# Fitting a helical minibinder to a DUF2188 protein

The surface in play is a patch of β-strands and the loops around it, on a DUF2188 domain-containing protein from Cupriavidus. A 92-residue minibinder covers it, with helix 3 across the strands and helix 1 beside a loop.

Target sequence: MVGHNVHVVPAGDRWAVVADGGHGRETFRTQEEAVASGTEKARQREVDLFVHGRDGQTRARNSYGQDPHNIRGRPM

Starting binder: SVKKAVKRKLKEFKRMINYYLRLFKKRKKLTPEQKKIKKYIKKQRRKTIKYFENNFLKSGKASEKEVLKAYEDIQVDFLVFIFDKMLENGIV

Predicted starting complex, target first:
């Protein structure tokens, strides 16, 4: 299914950005680099970005397409 | 060693799975769809444990690199497919 959310996930000693249901996997040395790439991909696709820690637990969620009123948005 | 790598990665995997399963336990009542997702996660936990045991602990030819790669793929698959289903059904 096209339009899946973007995930930043641990990948050994590196970090992976997974988009498009797995079709767009890229790896980066640092979480910061992966988050930067994942943010751009999520923004372009108008989906959410989820950042997972090394234990797989979700650390952050950023929304780019489900809130048309982005004035003084409330944190989730 | 391969045995230590398998033990370490299974411990990490179980911790991740148990974290997400705890989210289901916080609810007193689950919808039918939420119950199906919970069952699927438990099944994947069981399959993953057996996979590591059969392919890495019983094999004399596996390497630590192969264990780490298999774990990476399994973790990514879980977070891509299962997480989004939990999200669609209000668990995360």
């Amino acid at each position: 299914m096209v339009g899946h959310n973007v995930h930043v996930v641990p990948a050994g000693d590196r970090w992976a950005v997974v988009a498009d249901g797995g079709h767009g996997r890229e790896t980066f040395r640092t979480q910061e680099e992966a988050v930067a790439s994942g943010t751009e991909k999520a923004r372009q696709r108008e989906v959410d970005l989820f950042v997972h820690g090394r234990d797989g637990q979700t650390r952050a969620r950023n929304s780019y397409g489900q809130d048309p009123h982005n004035i003084r948005g409330r944190p989730m | 060693s391969v045995k230590k790598a398998v033990k370490r990665k299974l411990k990490e995997f179980k911790r991740m799975i148990n974290y997400y399963l705890r989210l289901f336990k916080k609810r007193k009542k689950l919808t039918p769809e939420q119950k199906k997702i919970k069952k699927y996660i438990k099944k994947q936990r069981r399959k993953t444990i057996k996979y590591f045991e059969n392919n890495f602990l019983k094999s004399g030819k596996a390497s630590e690199k192969e264990v780490l790669k298999a774990y990476e793929d399994i973790q990514v698959d879980f977070l891509v497919f299962i997480f989004d289903k939990m999200l669609e059904n209000g668990i995360v």

All structures here are predicted, and every change in binding is computed rather than measured. Each variant is built on the working design, the best so far, and compared with it. Mutations always belong to the binder.

## L79->I/D84->E

On helix 3, L79 rests against target V9 and H52, and D84 hydrogen-bonds to target H7. What do an earlier branch point and a longer acid do?

Result: The variant comes out ahead in the prediction and becomes the working design. I79 adds target P10 to its contacts, and E84 hydrogen-bonds to target N5 as well as H7, while binder Y20 loses a backbone hydrogen bond. Broader coverage may explain the gain, but neither mutation can claim it alone.

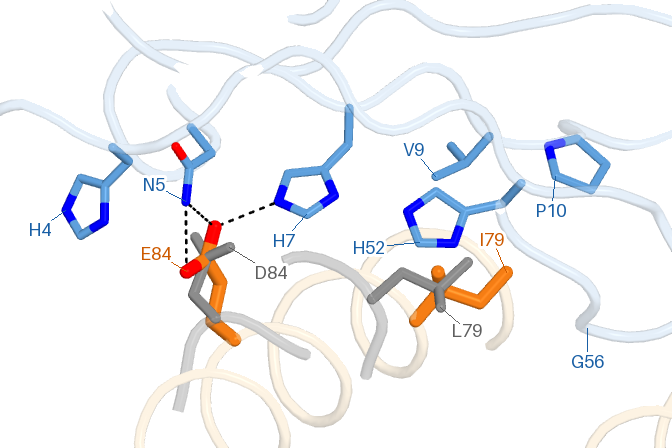
L79->I/D84->E near target N5, H7, V9, P10 and H52, with old side chains gray, new ones orange and target residues blue. Here and below, any dashes link polar atoms that lie close in one sampled model; the text counts only contacts that most of the models share.

## Y20->S

Y20, on helix 1, lies against target G56. What happens with a small serine there?

Result: The prediction is about level, so Y20 stays. Serine makes no lasting contact, which suggests the ring adds little here.

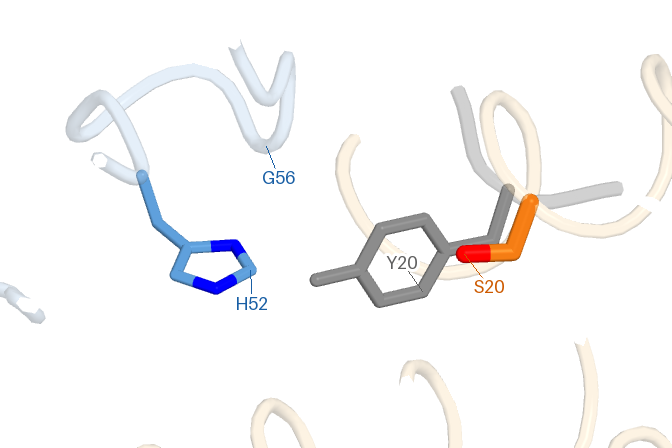
Y20->S with target H52 and G56.

## R15->Q

R15, also on helix 1, leans on target D55. How does neutral glutamine compare?

Result: The two come out roughly even, and R15 is kept. Glutamine only grazes D55. The arginine had no salt bridge with it, so there may have been little to lose.

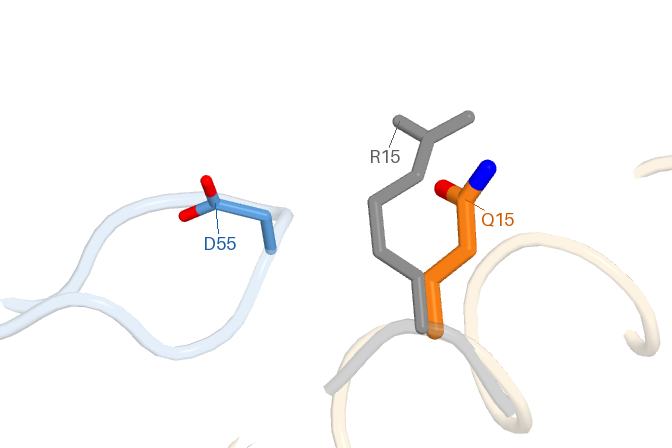
R15->Q beside target D55.

## E84->S

E84 hydrogen-bonds to target N5 and H7. Does a short, uncharged side chain change things?

Result: The prediction hardly moves, and E84 remains. Serine just brushes H7, so those hydrogen bonds seem dispensable in this design.

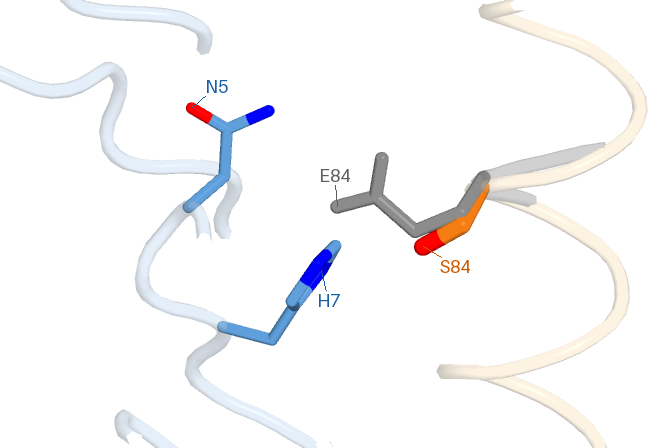
E84->S near target N5 and H7.

## F83->T

The ring of F83, on helix 3, meets target H7, F50, H52 and T58. How does the smaller threonine fare?

Result: Threonine comes out ahead in the prediction and joins the working design. It gives up T58 but keeps the rest. Binder I79 now reaches target G56, and Y20 regains its hydrogen bond to that residue's backbone, although Y19 loses touch with it. Less bulk may let the helices settle better against this loop.

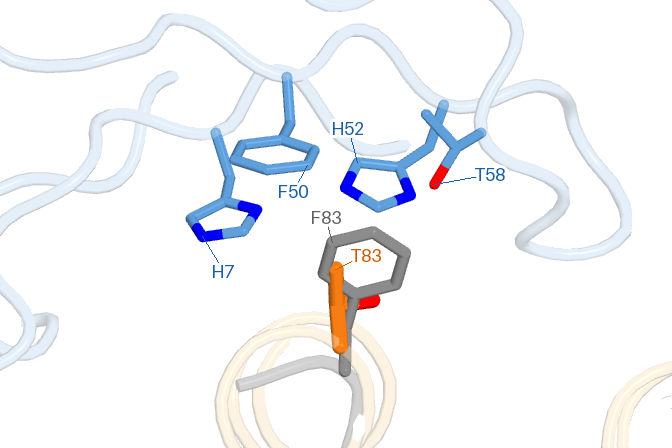
F83->T among target H7, F50, H52 and T58.

## E84->D

With T83 in place, E84 rests against target N5 and H7 and hydrogen-bonds to them. What if the acid is one carbon shorter?

Result: The prediction puts this variant behind. Aspartate bonds to H7 but misses N5. Since serine lost that bond without penalty, reach is an incomplete explanation. A charge held close to the helix may fit poorly, or the position may matter more alongside T83.

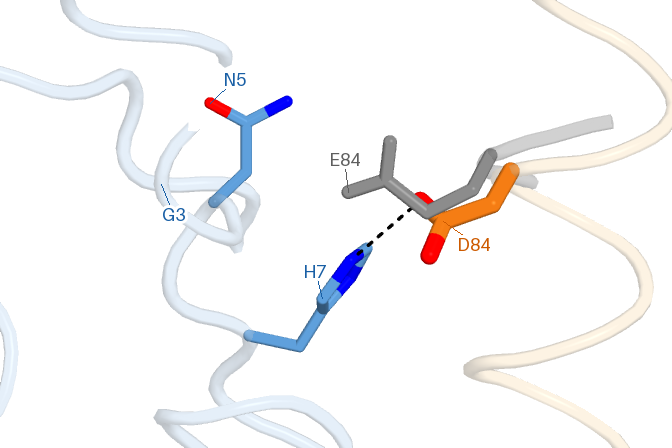
E84->D with target G3, N5 and H7.

## E84->D/M86->I

E84 engages target N5 and H7, while M86, on the same helix, has no stable target contact. What does pairing aspartate with isoleucine do?

Result: The pair falls far behind in the prediction. D84 only skims N5 and H7, I86 stays off the target, and binder K69 sits near the like-charged target R25. The loss exceeds that of E84->D alone, so M86->I probably adds to it, perhaps by disturbing the binder's own packing.

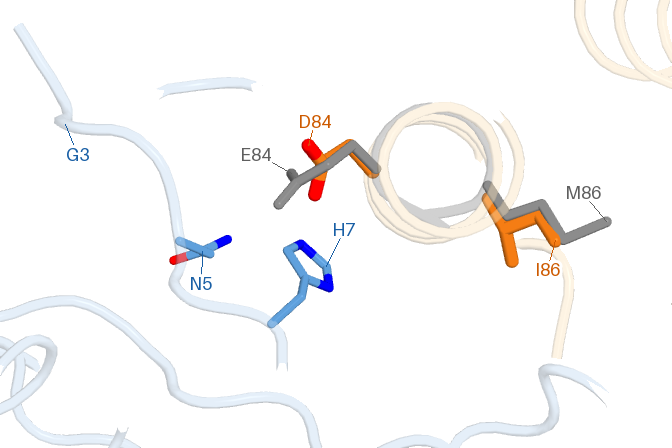
E84->D/M86->I near target G3, N5 and H7.

## E84->L/E88->D

E84 bonds to target N5 and H7, whereas E88 has no regular partner on the target. How do a hydrophobic residue and a shorter acid do?

Result: This variant comes out far behind, and its position on the target cannot be predicted reliably. Leucine may suit those polar neighbours poorly, or aspartate may weaken the helix, but there are no trustworthy contacts to decide between them.

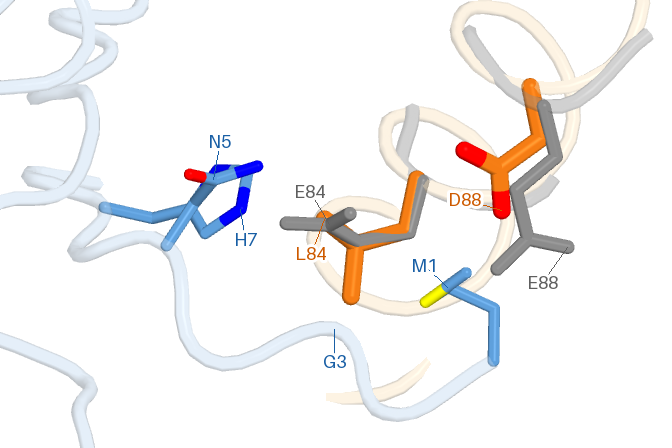
E84->L/E88->D laid onto the working design's pose, with target M1, G3, N5 and H7.

## K9->R

K9, on helix 1, makes no consistent contact with the target. Does exchanging one positive side chain for another matter?

Result: Arginine comes out far ahead in the prediction and is carried forward. R9 forms a salt bridge with target D13, as does its binder neighbour R8, and R15 touches target D55. Arginine's long reach and broad charged tip probably help tie helix 1 to the acidic loop residue.

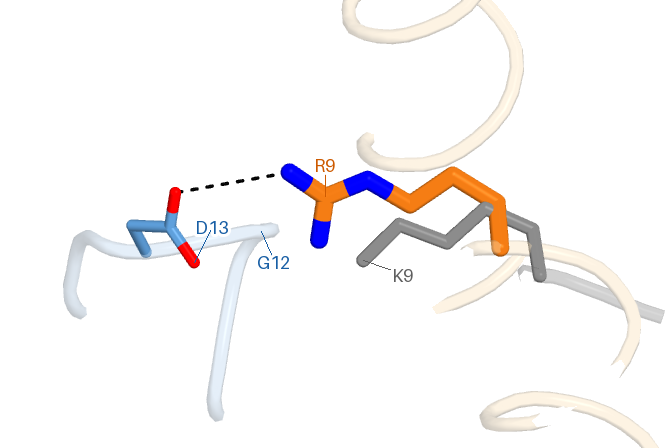
K9->R with target G12 and D13.

## D73->W/E84->S

On helix 3, D73 grazes target R25, and E84 bonds to target N5 and H7. What follows from a large ring at one site and serine at the other?

Result: The combination lands behind in the prediction. W73 lies against R25 and binder Y71 meets target G12, while S84 keeps only a faint touch on H7. Serine was neutral earlier, which casts suspicion on tryptophan, but the working design has since changed and either could be responsible.

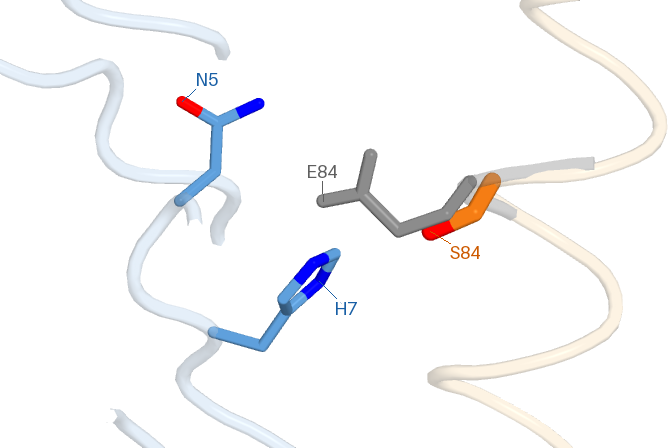
E84->S beside target N5 and H7.

## V76->Q

V76, on helix 3, nestles among target V9, A11 and R25. How does a longer, polar side chain fare?

Result: The prediction places glutamine far behind. It hydrogen-bonds to target R25 and the P10 backbone, and binder Y19 and E72 gain backbone bonds too. But the A11 contact goes, along with binder R9's bridge to target D13 and other helix 1 contacts. Glutamine probably shifts the binder out of a fit that compact valine supports.

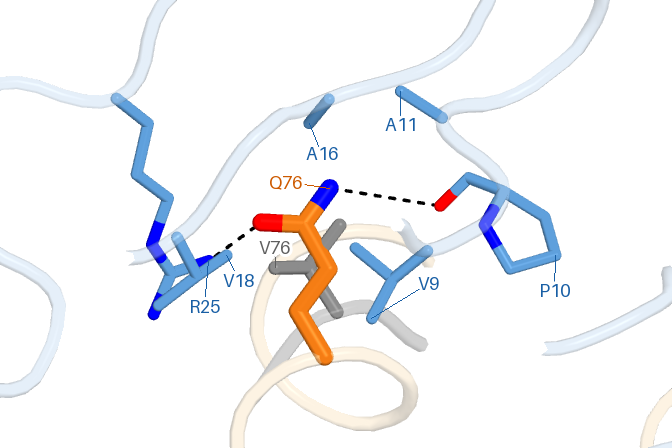
V76->Q among target V9, P10, A11 and R25.

## Q75->M/I79->V

Q75 touches target P10 and hydrogen-bonds to the G12 backbone, while I79 spans target V9, P10, H52 and G56. What do methionine and valine make of these spots?

Result: Together they come out far behind in the prediction. M75 cannot make the same hydrogen bond and merely brushes target V9 and A11. V79 keeps only V9 and H52, and binder R8 loses its bridge to target D13. Both mutations give up P10, so either could contribute.

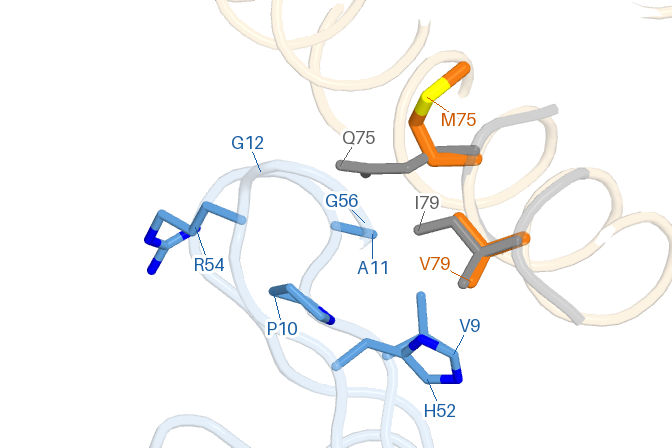
Q75->M/I79->V with target V9, P10, G12, H52 and G56.

## V76->A/D77->E

V76 contacts target V9, A11 and R25, and D77 forms a salt bridge with R25. What if the first shrinks and the second grows?

Result: The variant trails far behind in the prediction. A76 retains only R25, E77 has no settled contact, and binder R8 and R9 both lose target D13. Alanine may underfill the hydrophobic spot, though this pair alone cannot separate that from the change at 77.

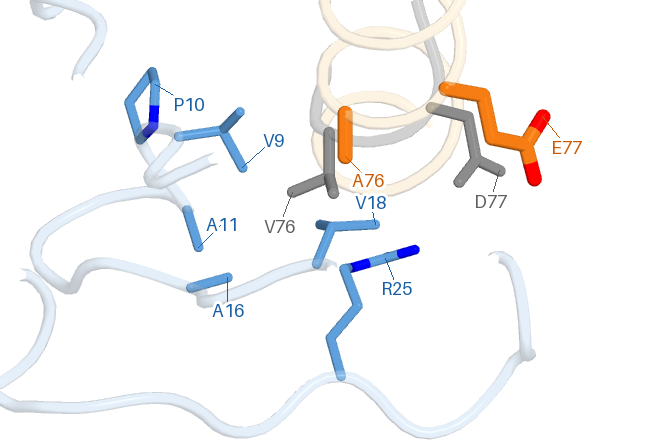
V76->A/D77->E near target V9, A11 and R25.

## K7->L

K7, on helix 1, has no lasting target contact. What does leucine do there?

Result: The outcome is essentially a tie, and K7 stays. Leucine also remains clear of the target, which probably explains the lack of effect.

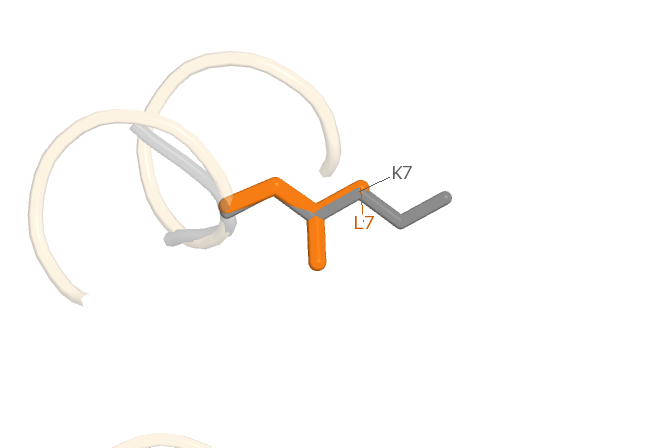
K7->L, with no target residue close enough to draw.

## Y19->F/E72->R

Y19, on helix 1, rests on target Q57, and E72, on helix 3, touches target A11. What comes of removing a hydroxyl and reversing a charge?

Result: In the prediction, this pair ends up far behind. F19 keeps Q57. R72 hydrogen-bonds to the A11 backbone and forms a salt bridge with target D13, but binder R8 and R9 lose theirs. The new arginine may displace helix 1 from D13, although Y19->F cannot be ruled out.

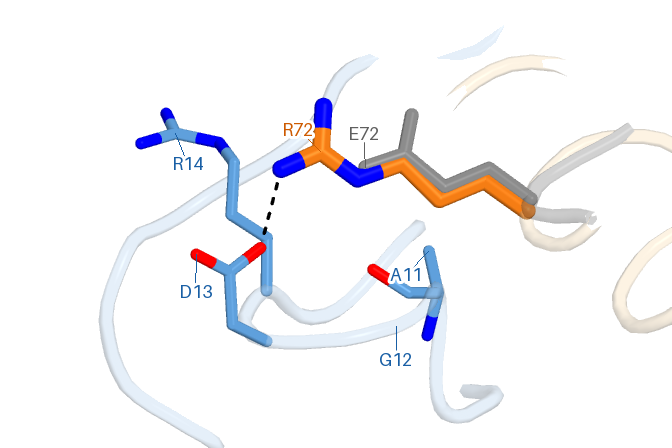
E72->R with target A11, G12, D13 and R14.

## T83->F/L87->D

T83 meets target H7, F50 and H52, and L87 lies against F50. How does restoring phenylalanine work alongside a new acid?

Result: The prediction has this variant behind. D87 trades F50 for a salt bridge with target R61. F83 regains target T58, while binder I79 loses target G56 and Y20 loses its hydrogen bond there. That mirrors the earlier change at 83, so the ring probably contributes, and aspartate's own effect is unclear.

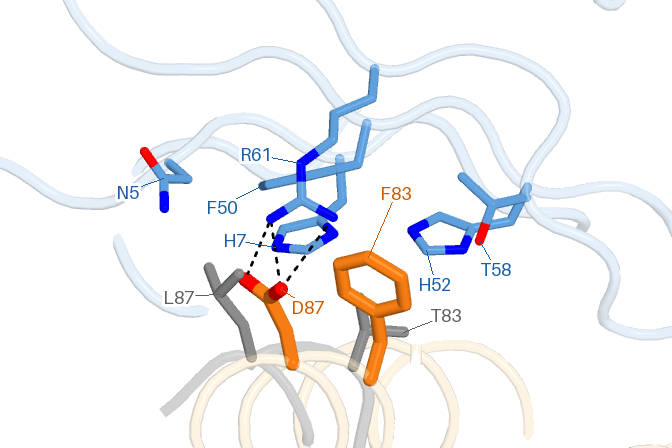
T83->F/L87->D among target H7, F50, H52, T58 and R61.

## Y20->F

Y20 lies against target G56 and hydrogen-bonds to its backbone. How much does the hydroxyl matter?

Result: Phenylalanine comes out about level, and tyrosine is retained. The ring still touches G56 without the bond. As with serine, the position appears tolerant.

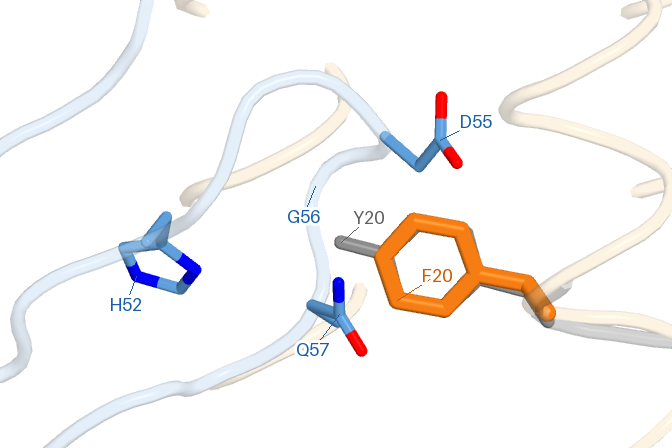
Y20->F beside target D55, G56 and Q57.

## V80->A

V80, on helix 3, sits against target H7 and V18. What does trimming it to alanine do?

Result: Alanine comes out behind in the prediction. It touches the same residues, though binder R15 loses target D55. The contacts explain little, but the smaller side chain may fill the space less snugly.

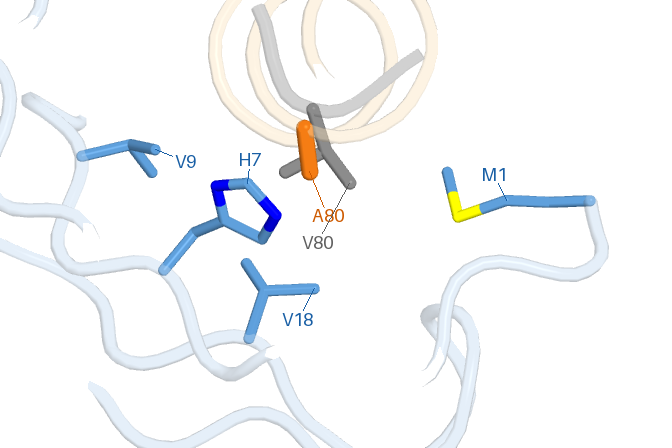
V80->A with target H7, V9 and V18.

## D77->E

D77 forms a salt bridge with target R25. What does the longer acid do by itself?

Result: The prediction is nearly unchanged, and D77 stays. Glutamate loses the bridge at no clear cost, which points to V76->A as the main problem in the earlier pair.

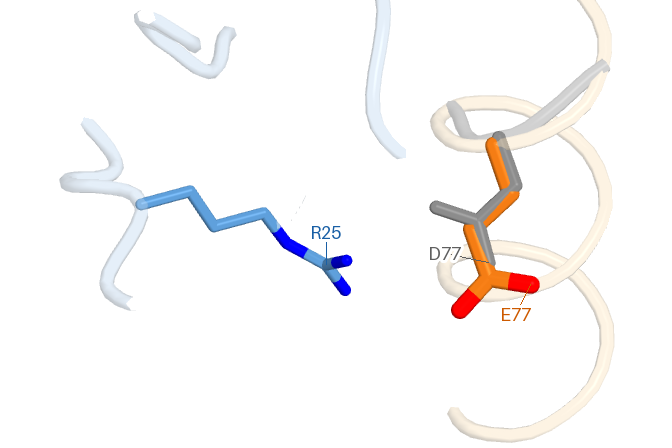
D77->E near target R25.

## The final design

The best design carries K9->R/L79->I/F83->T/D84->E. It comes out far ahead of the starting binder in the prediction, with a confidently modelled interface.

Final binder: SVKKAVKRRLKEFKRMINYYLRLFKKRKKLTPEQKKIKKYIKKQRRKTIKYFENNFLKSGKASEKEVLKAYEDIQVDFIVFITEKMLENGIV

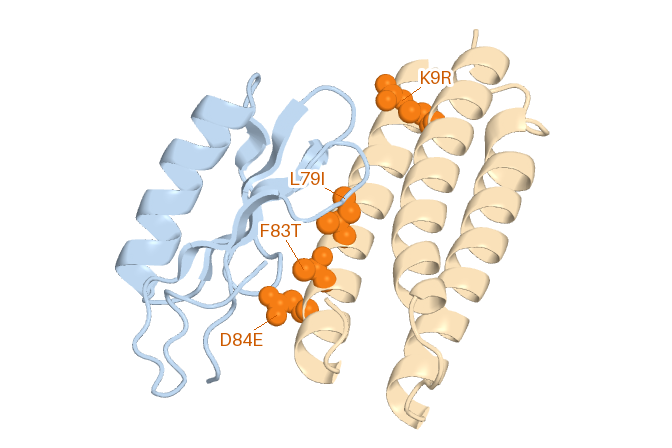
The whole final complex, with the target pale blue, the binder pale orange and side chains that differ from the start as orange spheres.

## What this target wants

The predictions favor compact, branched side chains where helix 3 crosses the strands. Binder V76 covers target V9 and A11, V80 meets H7 and V18, and T83 suits H7, F50 and H52 better than phenylalanine does. I79, L87 and the backbone-bonding Q75 complete this face, though their roles were tested only in pairs.

At the edges, the predictions favor arginine at binder position 9, which joins R8 in pairing with target D13. At 84, beside target N5 and H7, glutamate is preferred to aspartate, although serine matched it in an earlier design. Binder positions 7, 15, 20 and 77 tolerate the substitutions tried.

The changes to avoid are shrinking either valine, putting glutamine at 76 and, less certainly, altering M86 or adding a rival arginine at 72. Several variants gain hydrogen bonds or salt bridges and still fall behind, so a new contact is best judged together with whatever it displaces.